Q: A proline sits in a loop between a helix and a strand of the target, the YkoF putative thiamin/hydroxymethyl pyrimidine-binding domain protein from Francisella sp. GP-2009. Here are the sequences.

Target: MFIGCQFSIYPMTDNYTDVIINALKEIKPYQVKTSTDDVSTTVIGNIDNVFNYISNVYTKCLEVFDGHIAMSTIFSIGCPGEEDDKLCHPSQECQEINIKTKFDTAAQFAIMPLKNTEYMDKIYKIINKLKSSNLNYKHKHFCSYLRGDFIEVIKFIKESFYSVAEDTNHVVMTANFSNRSPSH

Starting 70-residue minibinder: SMTRREELQVMIADNQDTIAELNEEIGEVERKLAAAGGKDKMLQIKLLMLEIFRKASRQALGRAQAEYNS

Predicted starting complex, target first:
Amino acid sequence: MFIGCQFSIYPMTDNYTDVIINALKEIKPYQVKTSTDDVSTTVIGNIDNVFNYISNVYTKCLEVFDGHIAMSTIFSIGCPGEEDDKLCHPSQECQEINIKTKFDTAAQFAIMPLKNTEYMDKIYKIINKLKSSNLNYKHKHFCSYLRGDFIEVIKFIKESFYSVAEDTNHVVMTANFSNRSPSH
Amino acid sequence: SMTRREELQVMIADNQDTIAELNEEIGEVERKLAAAGGKDKMLQIKLLMLEIFRKASRQALGRAQAEYNS
Repeated sequence: MFIGCQFSIYPMTDNYTDVIINALKEIKPYQVKTSTDDVSTTVIGNIDNVFNYISNVYTKCLEVFDGHIAMSTIFSIGCPGEEDDKLCHPSQECQEINIKTKFDTAAQFAIMPLKNTEYMDKIYKIINKLKSSNLNYKHKHFCSYLRGDFIEVIKFIKESFYSVAEDTNHVVMTANFSNRSPSH
Repeated sequence: SMTRREELQVMIADNQDTIAELNEEIGEVERKLAAAGGKDKMLQIKLLMLEIFRKASRQALGRAQAEYNS
């Protein structure tokens, strides 16, 4: 499955760019197309590579900075730009995330399929799976809230996105992450 | 359906094109960064992300070429 993600990381400090620079210097190569502008970075590639890349960048920021960090993300299925869907699967090698440090993470996510009459059944399945998990959760008006170790949080969000996206041509997901917030 | 050799030829060409586009974009960012005295942090971030992608694309190209020639 080929996806795109637009994301931004916000270390809550005046020297936030140094935090990001220091983290990026330690990031292993991932085969994902990246484009950075004034607002955000777009990452495009295989679903495993995109999630692993973003997870690696965010958790590396958490390793090099001990304050509040937030991340905003927007995910979408598809191959961006021209019609090259037979080329939408770059390198099939994907490195697993090897993160040994636990990071207590709060996240909110919402999945918005554009056309799918069975959408509500899939959403109820995700909610029920979340209820039976070890993650702390709350159902909010427009999203699902969950709290737990970052790896468990991102895995649940990725699996939830995949479960909707496998049967739907057009899906958008927003996911926002917060670590070490003062408002705990 | 596409054979494995045809898939490798497509992968090789795609990574070559990607690396060429990245070399141009990296060159532009490097020139802007030099013009800013090497001190523009957002340009440094952009450069680092482009270099990560270029390195990964070079590695993928090398693996595809090795398999194609095996």

How do they meet?

A: The binder's second helix runs along the target's helix at T17 to K25, the loop around that proline, P29, and the strand at K33 to T36. All structures and outcomes here are computed predictions, not measurements.

Q: With the start as incumbent, the first mutant is I45P. Binder I45 nestles against target T17, I20, I21 and L24. What happens?

A: It is predicted to bind much more weakly, with no reliable docked arrangement. Proline probably disrupts the helix while giving up a broad hydrophobic contact.

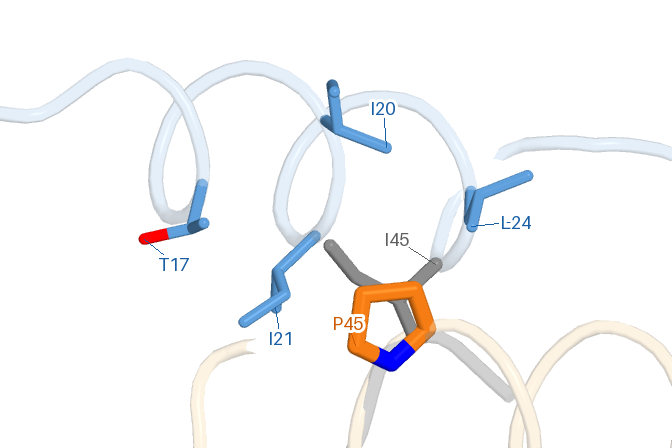
I45P is overlaid on the earlier pose near target T17, I20, I21 and L24, with the old side chain gray, the new orange and target residues blue. Each close-up shows one of several predicted models, with close polar atoms joined by dashes; some don't hold up in repeat predictions, and the text doesn't count them.

Q: And I52V+S57A? I52 rests against target I27, and S57 grazes Q31.

A: The pair is predicted to destabilize the complex greatly, leaving its geometry uncertain. Valine may fall short of I27, but either change could be responsible.

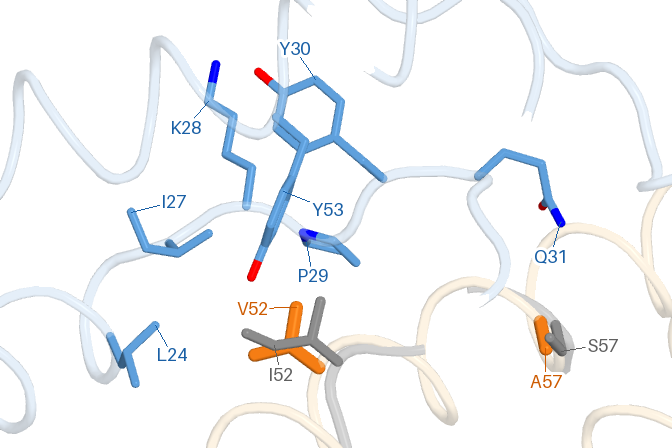
I52V+S57A is shown near target I27, P29 and Q31.

Q: What about L50E+A56L? L50 brushes target T34, while A56 lies against P29, Y30 and Q31.

A: Far weaker binding is predicted, without a dependable pose. Leucine might crowd the loop, or the added charge might be unwelcome.

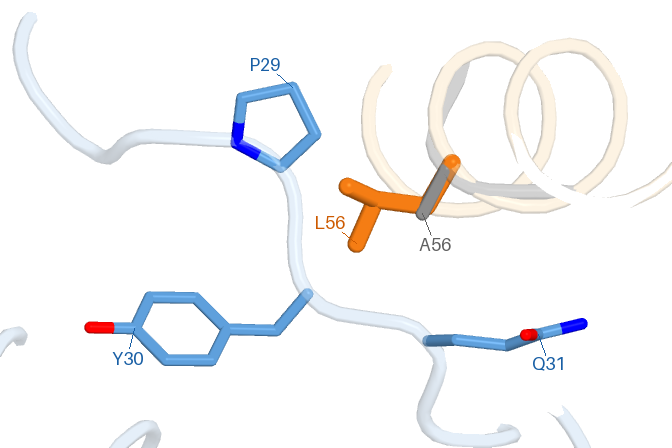
A56L is overlaid on the earlier pose beside target P29, Y30 and Q31.

Q: M42I+A56P alters that same alanine, plus a methionine that skims target T17. How does it fare?

A: It is predicted to bind much more weakly and finds no convincing placement. A proline within the helix is the likelier culprit, though it is not tested alone.

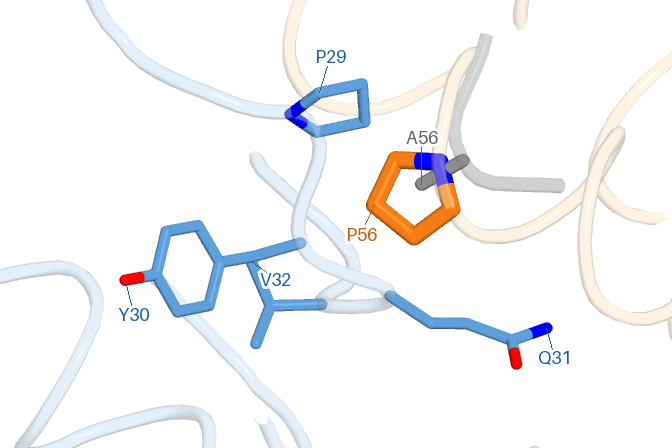
A56P is overlaid on the earlier pose beside target P29 to V32.

Q: What does A56T do by itself against that loop?

A: It is predicted to destabilize the complex severely, with no trustworthy pose. Threonine is only modestly larger, suggesting little spare room, and its branching also suits helices less well.

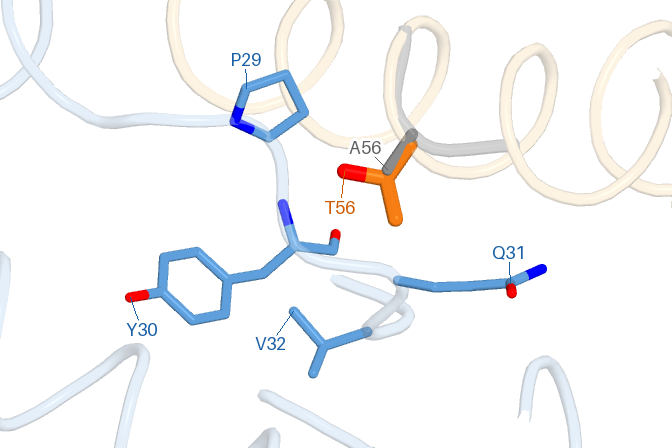
A56T is overlaid on the earlier pose beside target P29 to V32.

Q: Next is S57L+R63Y. S57 lies at the fringe of target Q31, and R63 forms a salt bridge with E93.

A: The mutant is predicted to bind far more weakly, and its docking is unresolved. Losing the charge pair could matter, as could the bulk of leucine.

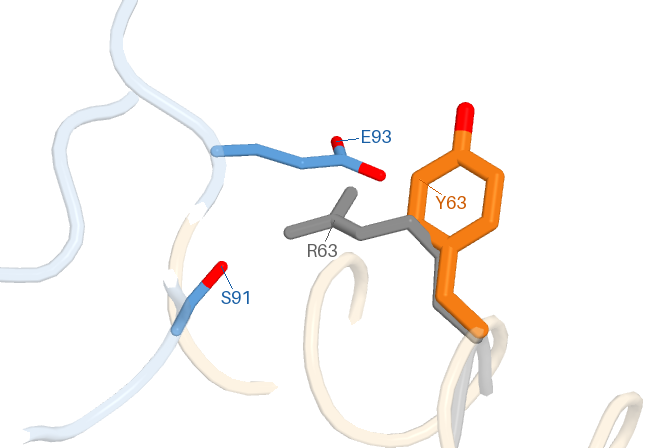
R63Y is shown near target S91 and E93.

Q: How about K41R+L48D? Binder K41 touches target T17 and I21 and pairs with D18, while L48 covers I21, L24 and K25.

A: The prediction is a greatly destabilized complex of uncertain structure. Arginine keeps the charge, so suspicion falls on aspartate facing a hydrophobic patch.

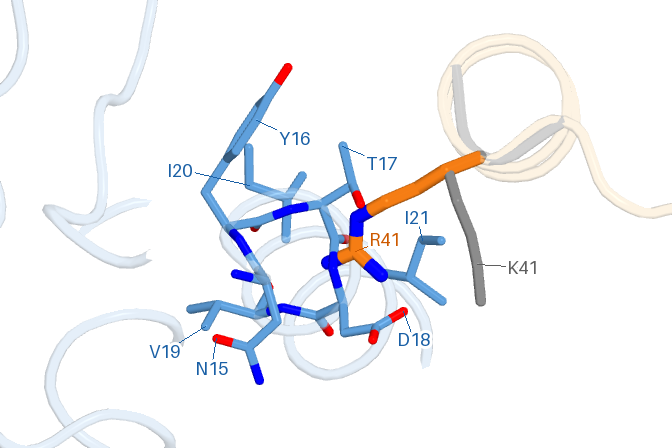
K41R is overlaid on the earlier pose near target T17, D18 and I21.

Q: What if I52R replaces the isoleucine beside target I27?

A: Much weaker binding is predicted. Arginine hydrogen-bonds to the I27 backbone and touches K28 and P29, but binder K41 and Q44 lose target I21, and I45 loses I20. The long side chain seems to reach the loop at the expense of the fit along the helix.

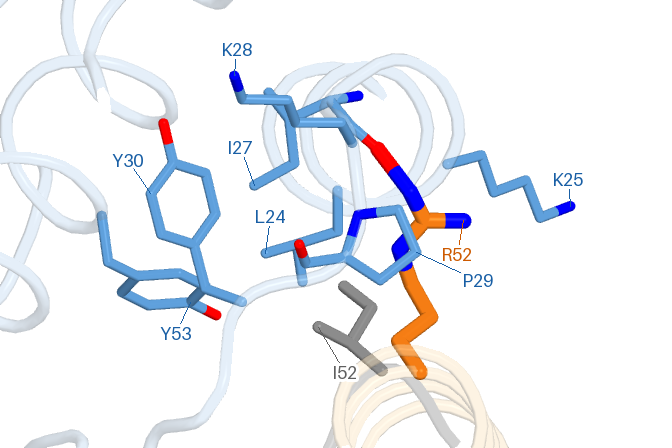
I52R is shown near target I27, K28 and P29.

Q: And K41N, at the lysine that bridges to target D18?

A: Predicted binding is essentially unchanged, so the incumbent stays. Asparagine hydrogen-bonds to target T17 and D18 and still touches T17 and I21, apparently making up for the salt bridge.

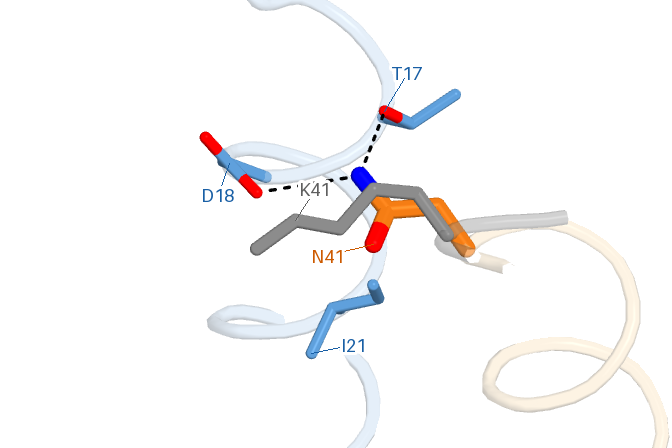
K41N is shown with target T17, D18 and I21.

Q: Consider Q44R+L50N. Q44 leans on target I21, and L50 just reaches T34.

A: Together they are predicted to destabilize the complex sharply, and no clear pose emerges. Arginine might be repelled by nearby target K25, but the old contacts don't settle the cause.

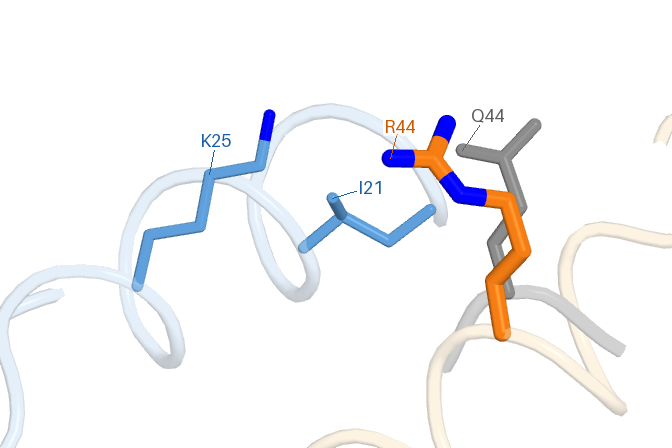
Q44R is shown near target I21 and K25.

Q: What of L48Q+L50V, changing the leucine over target I21, L24 and K25 and the one near T34?

A: This mutant is predicted to bind far more weakly, with no credible docking. Like aspartate, glutamine may be too polar for position 48, though each comes with a second change.

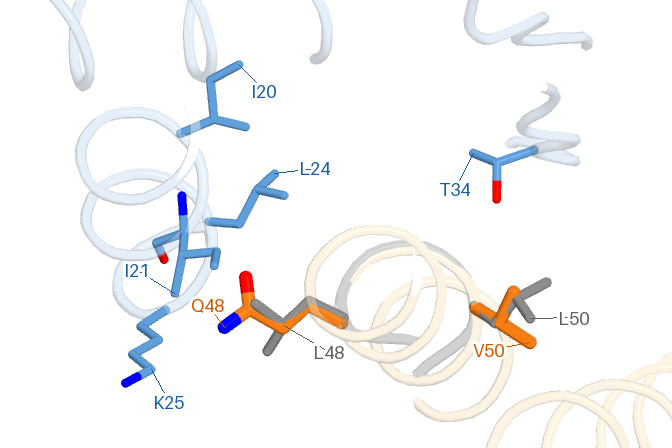
L48Q+L50V is overlaid on the earlier pose near target I21, L24, K25 and T34.

Q: A56M+R63H changes the alanine against target P29 to Q31 and the arginine paired with E93. The result?

A: A large destabilization is predicted, and the pose is unreliable. Crowding at the loop would fit the other replacements of A56, although a lost salt bridge may contribute.

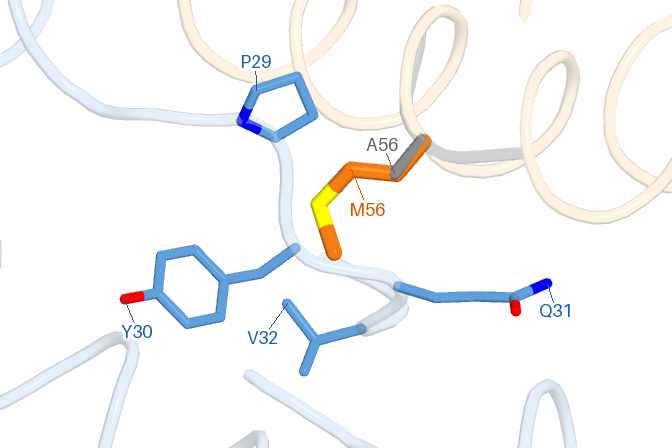
A56M is overlaid on the earlier pose beside target P29 to V32.

Q: What does I52N do to the contact with target I27?

A: It is predicted to bind more tightly and becomes the incumbent. Asparagine hydrogen-bonds to the backbone of target K28 and Y30 and rests against P29. Arginine also reaches the backbone, so the advantage probably lies in doing so with a compact side chain.

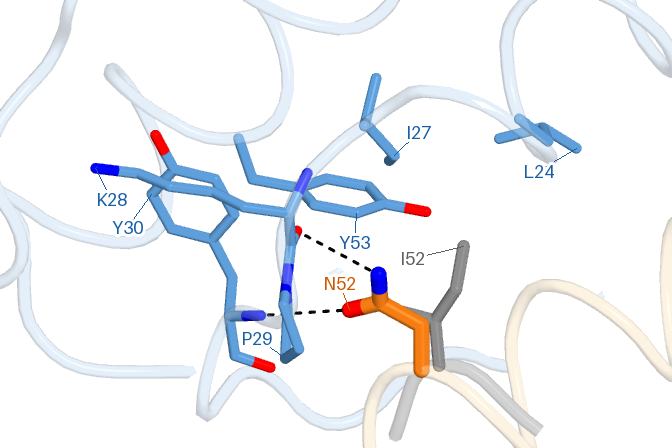
I52N is shown with target I27, K28, P29 and Y30.

Q: On that background comes Y68L. Y68 has no lasting contact with the target.

A: Predicted stability stays about level, and the change is not kept. Leucine makes no steady contact either, consistent with a position outside the interface.

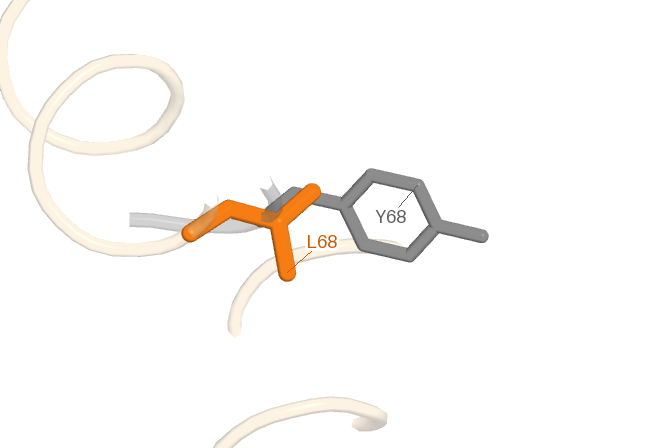
Y68L is shown with no target residue close enough to draw.

Q: And N52W, replacing the asparagine bonded to the target's loop backbone?

A: It is predicted to bind much more weakly than the incumbent, with no settled pose. Tryptophan is probably too bulky and cannot reproduce the amide's hydrogen bonds.

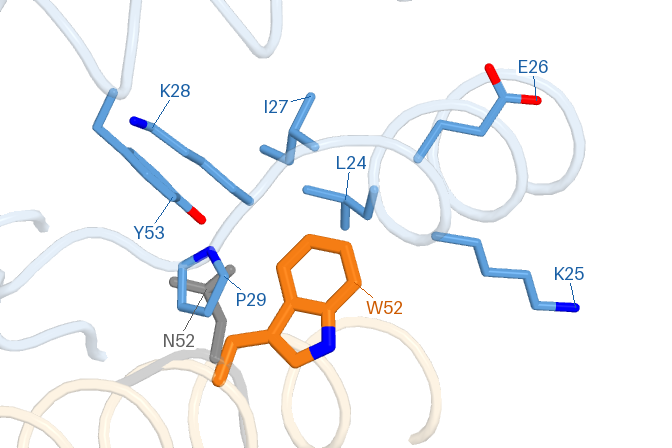
N52W is shown near target I27, K28 and P29.

Q: How does D14Q+L48V compare? D14, on the binder's first helix, touches target H89, and L48 spans I21, L24 and K25.

A: It is predicted to destabilize the complex. Glutamine only grazes H89 and S91, valine keeps L24 and K25 but loses I21, and binder I45 loses L24. Thinner hydrophobic packing is a plausible cause, though both changes reduce contact.

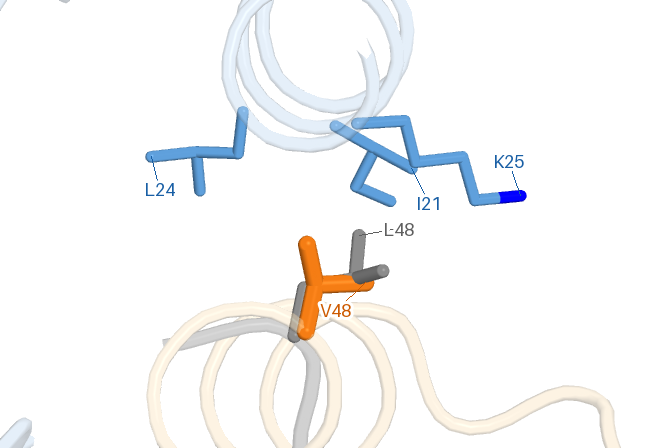
L48V is shown with target I21, L24 and K25.

Q: What about M11E+F53N? M11 touches target S91, and in the incumbent binder F53 lies over Q31, V32 and K33.

A: Tighter binding is predicted, and both changes join I52N in the incumbent. N53 hydrogen-bonds to the backbone of target V32 and T34 and to the T34 side chain, while E11 only brushes H89 and Q92. Binder D17 gains contact with target K86, and E21 forms a salt bridge to it. N52 gains I27 but loses its bond to Y30, and M49 loses T34. Satisfying the exposed backbone may explain the improvement, but neither change is isolated.

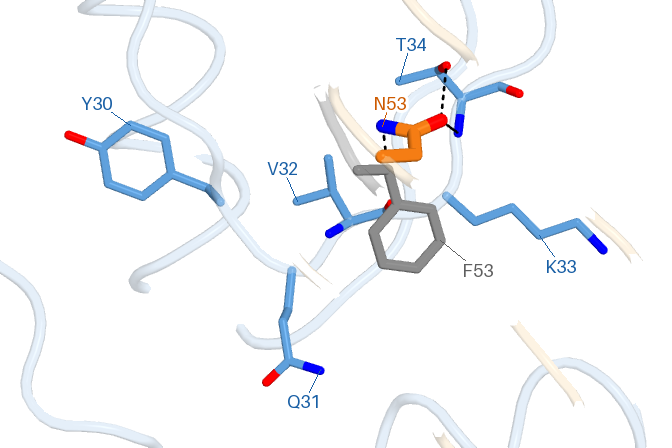
F53N is shown with target V32, K33 and T34.

Q: Which design is best overall?

A: M11E+I52N+F53N, which is predicted to bind far more tightly than the start, with a confidently modelled interface.

Final sequence: SMTRREELQVEIADNQDTIAELNEEIGEVERKLAAAGGKDKMLQIKLLMLENNRKASRQALGRAQAEYNS

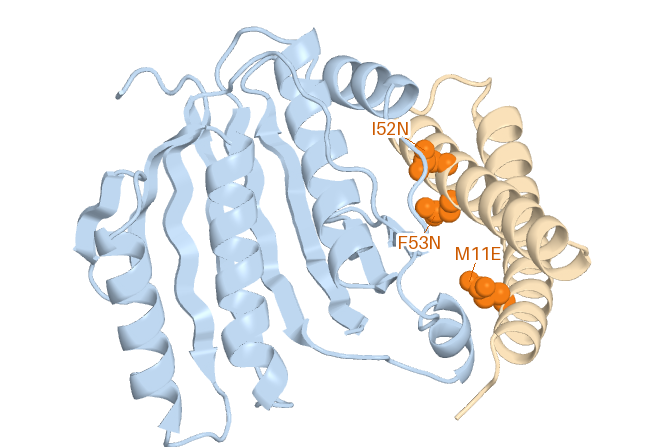
The final complex shows the target in pale blue, the binder in pale orange and the side chains that differ from the start as orange spheres.

Q: What does this target want from a binder?

A: The predictions favor hydrophobic side chains at binder positions 45, 48 and 49, covering target I20, I21 and L24. Position 41 can meet target D18 with lysine or asparagine.

At the P29 loop they favor compact residues, alanine at 56 and asparagine at 52, although the final N52 rests against I27 and P29 without clearly keeping its backbone bonds. Asparagine at 53, introduced alongside E11, bonds to the backbone at V32 and T34. On the first helix, binder D14 and N15 hydrogen-bond to target H89 and Q31, while D17 and E21 pair with K86.

They disfavor proline in the second helix, arginine or tryptophan at 52, and anything larger than alanine at 56. Judging only from paired changes, polar or shorter side chains at 48 are also best avoided.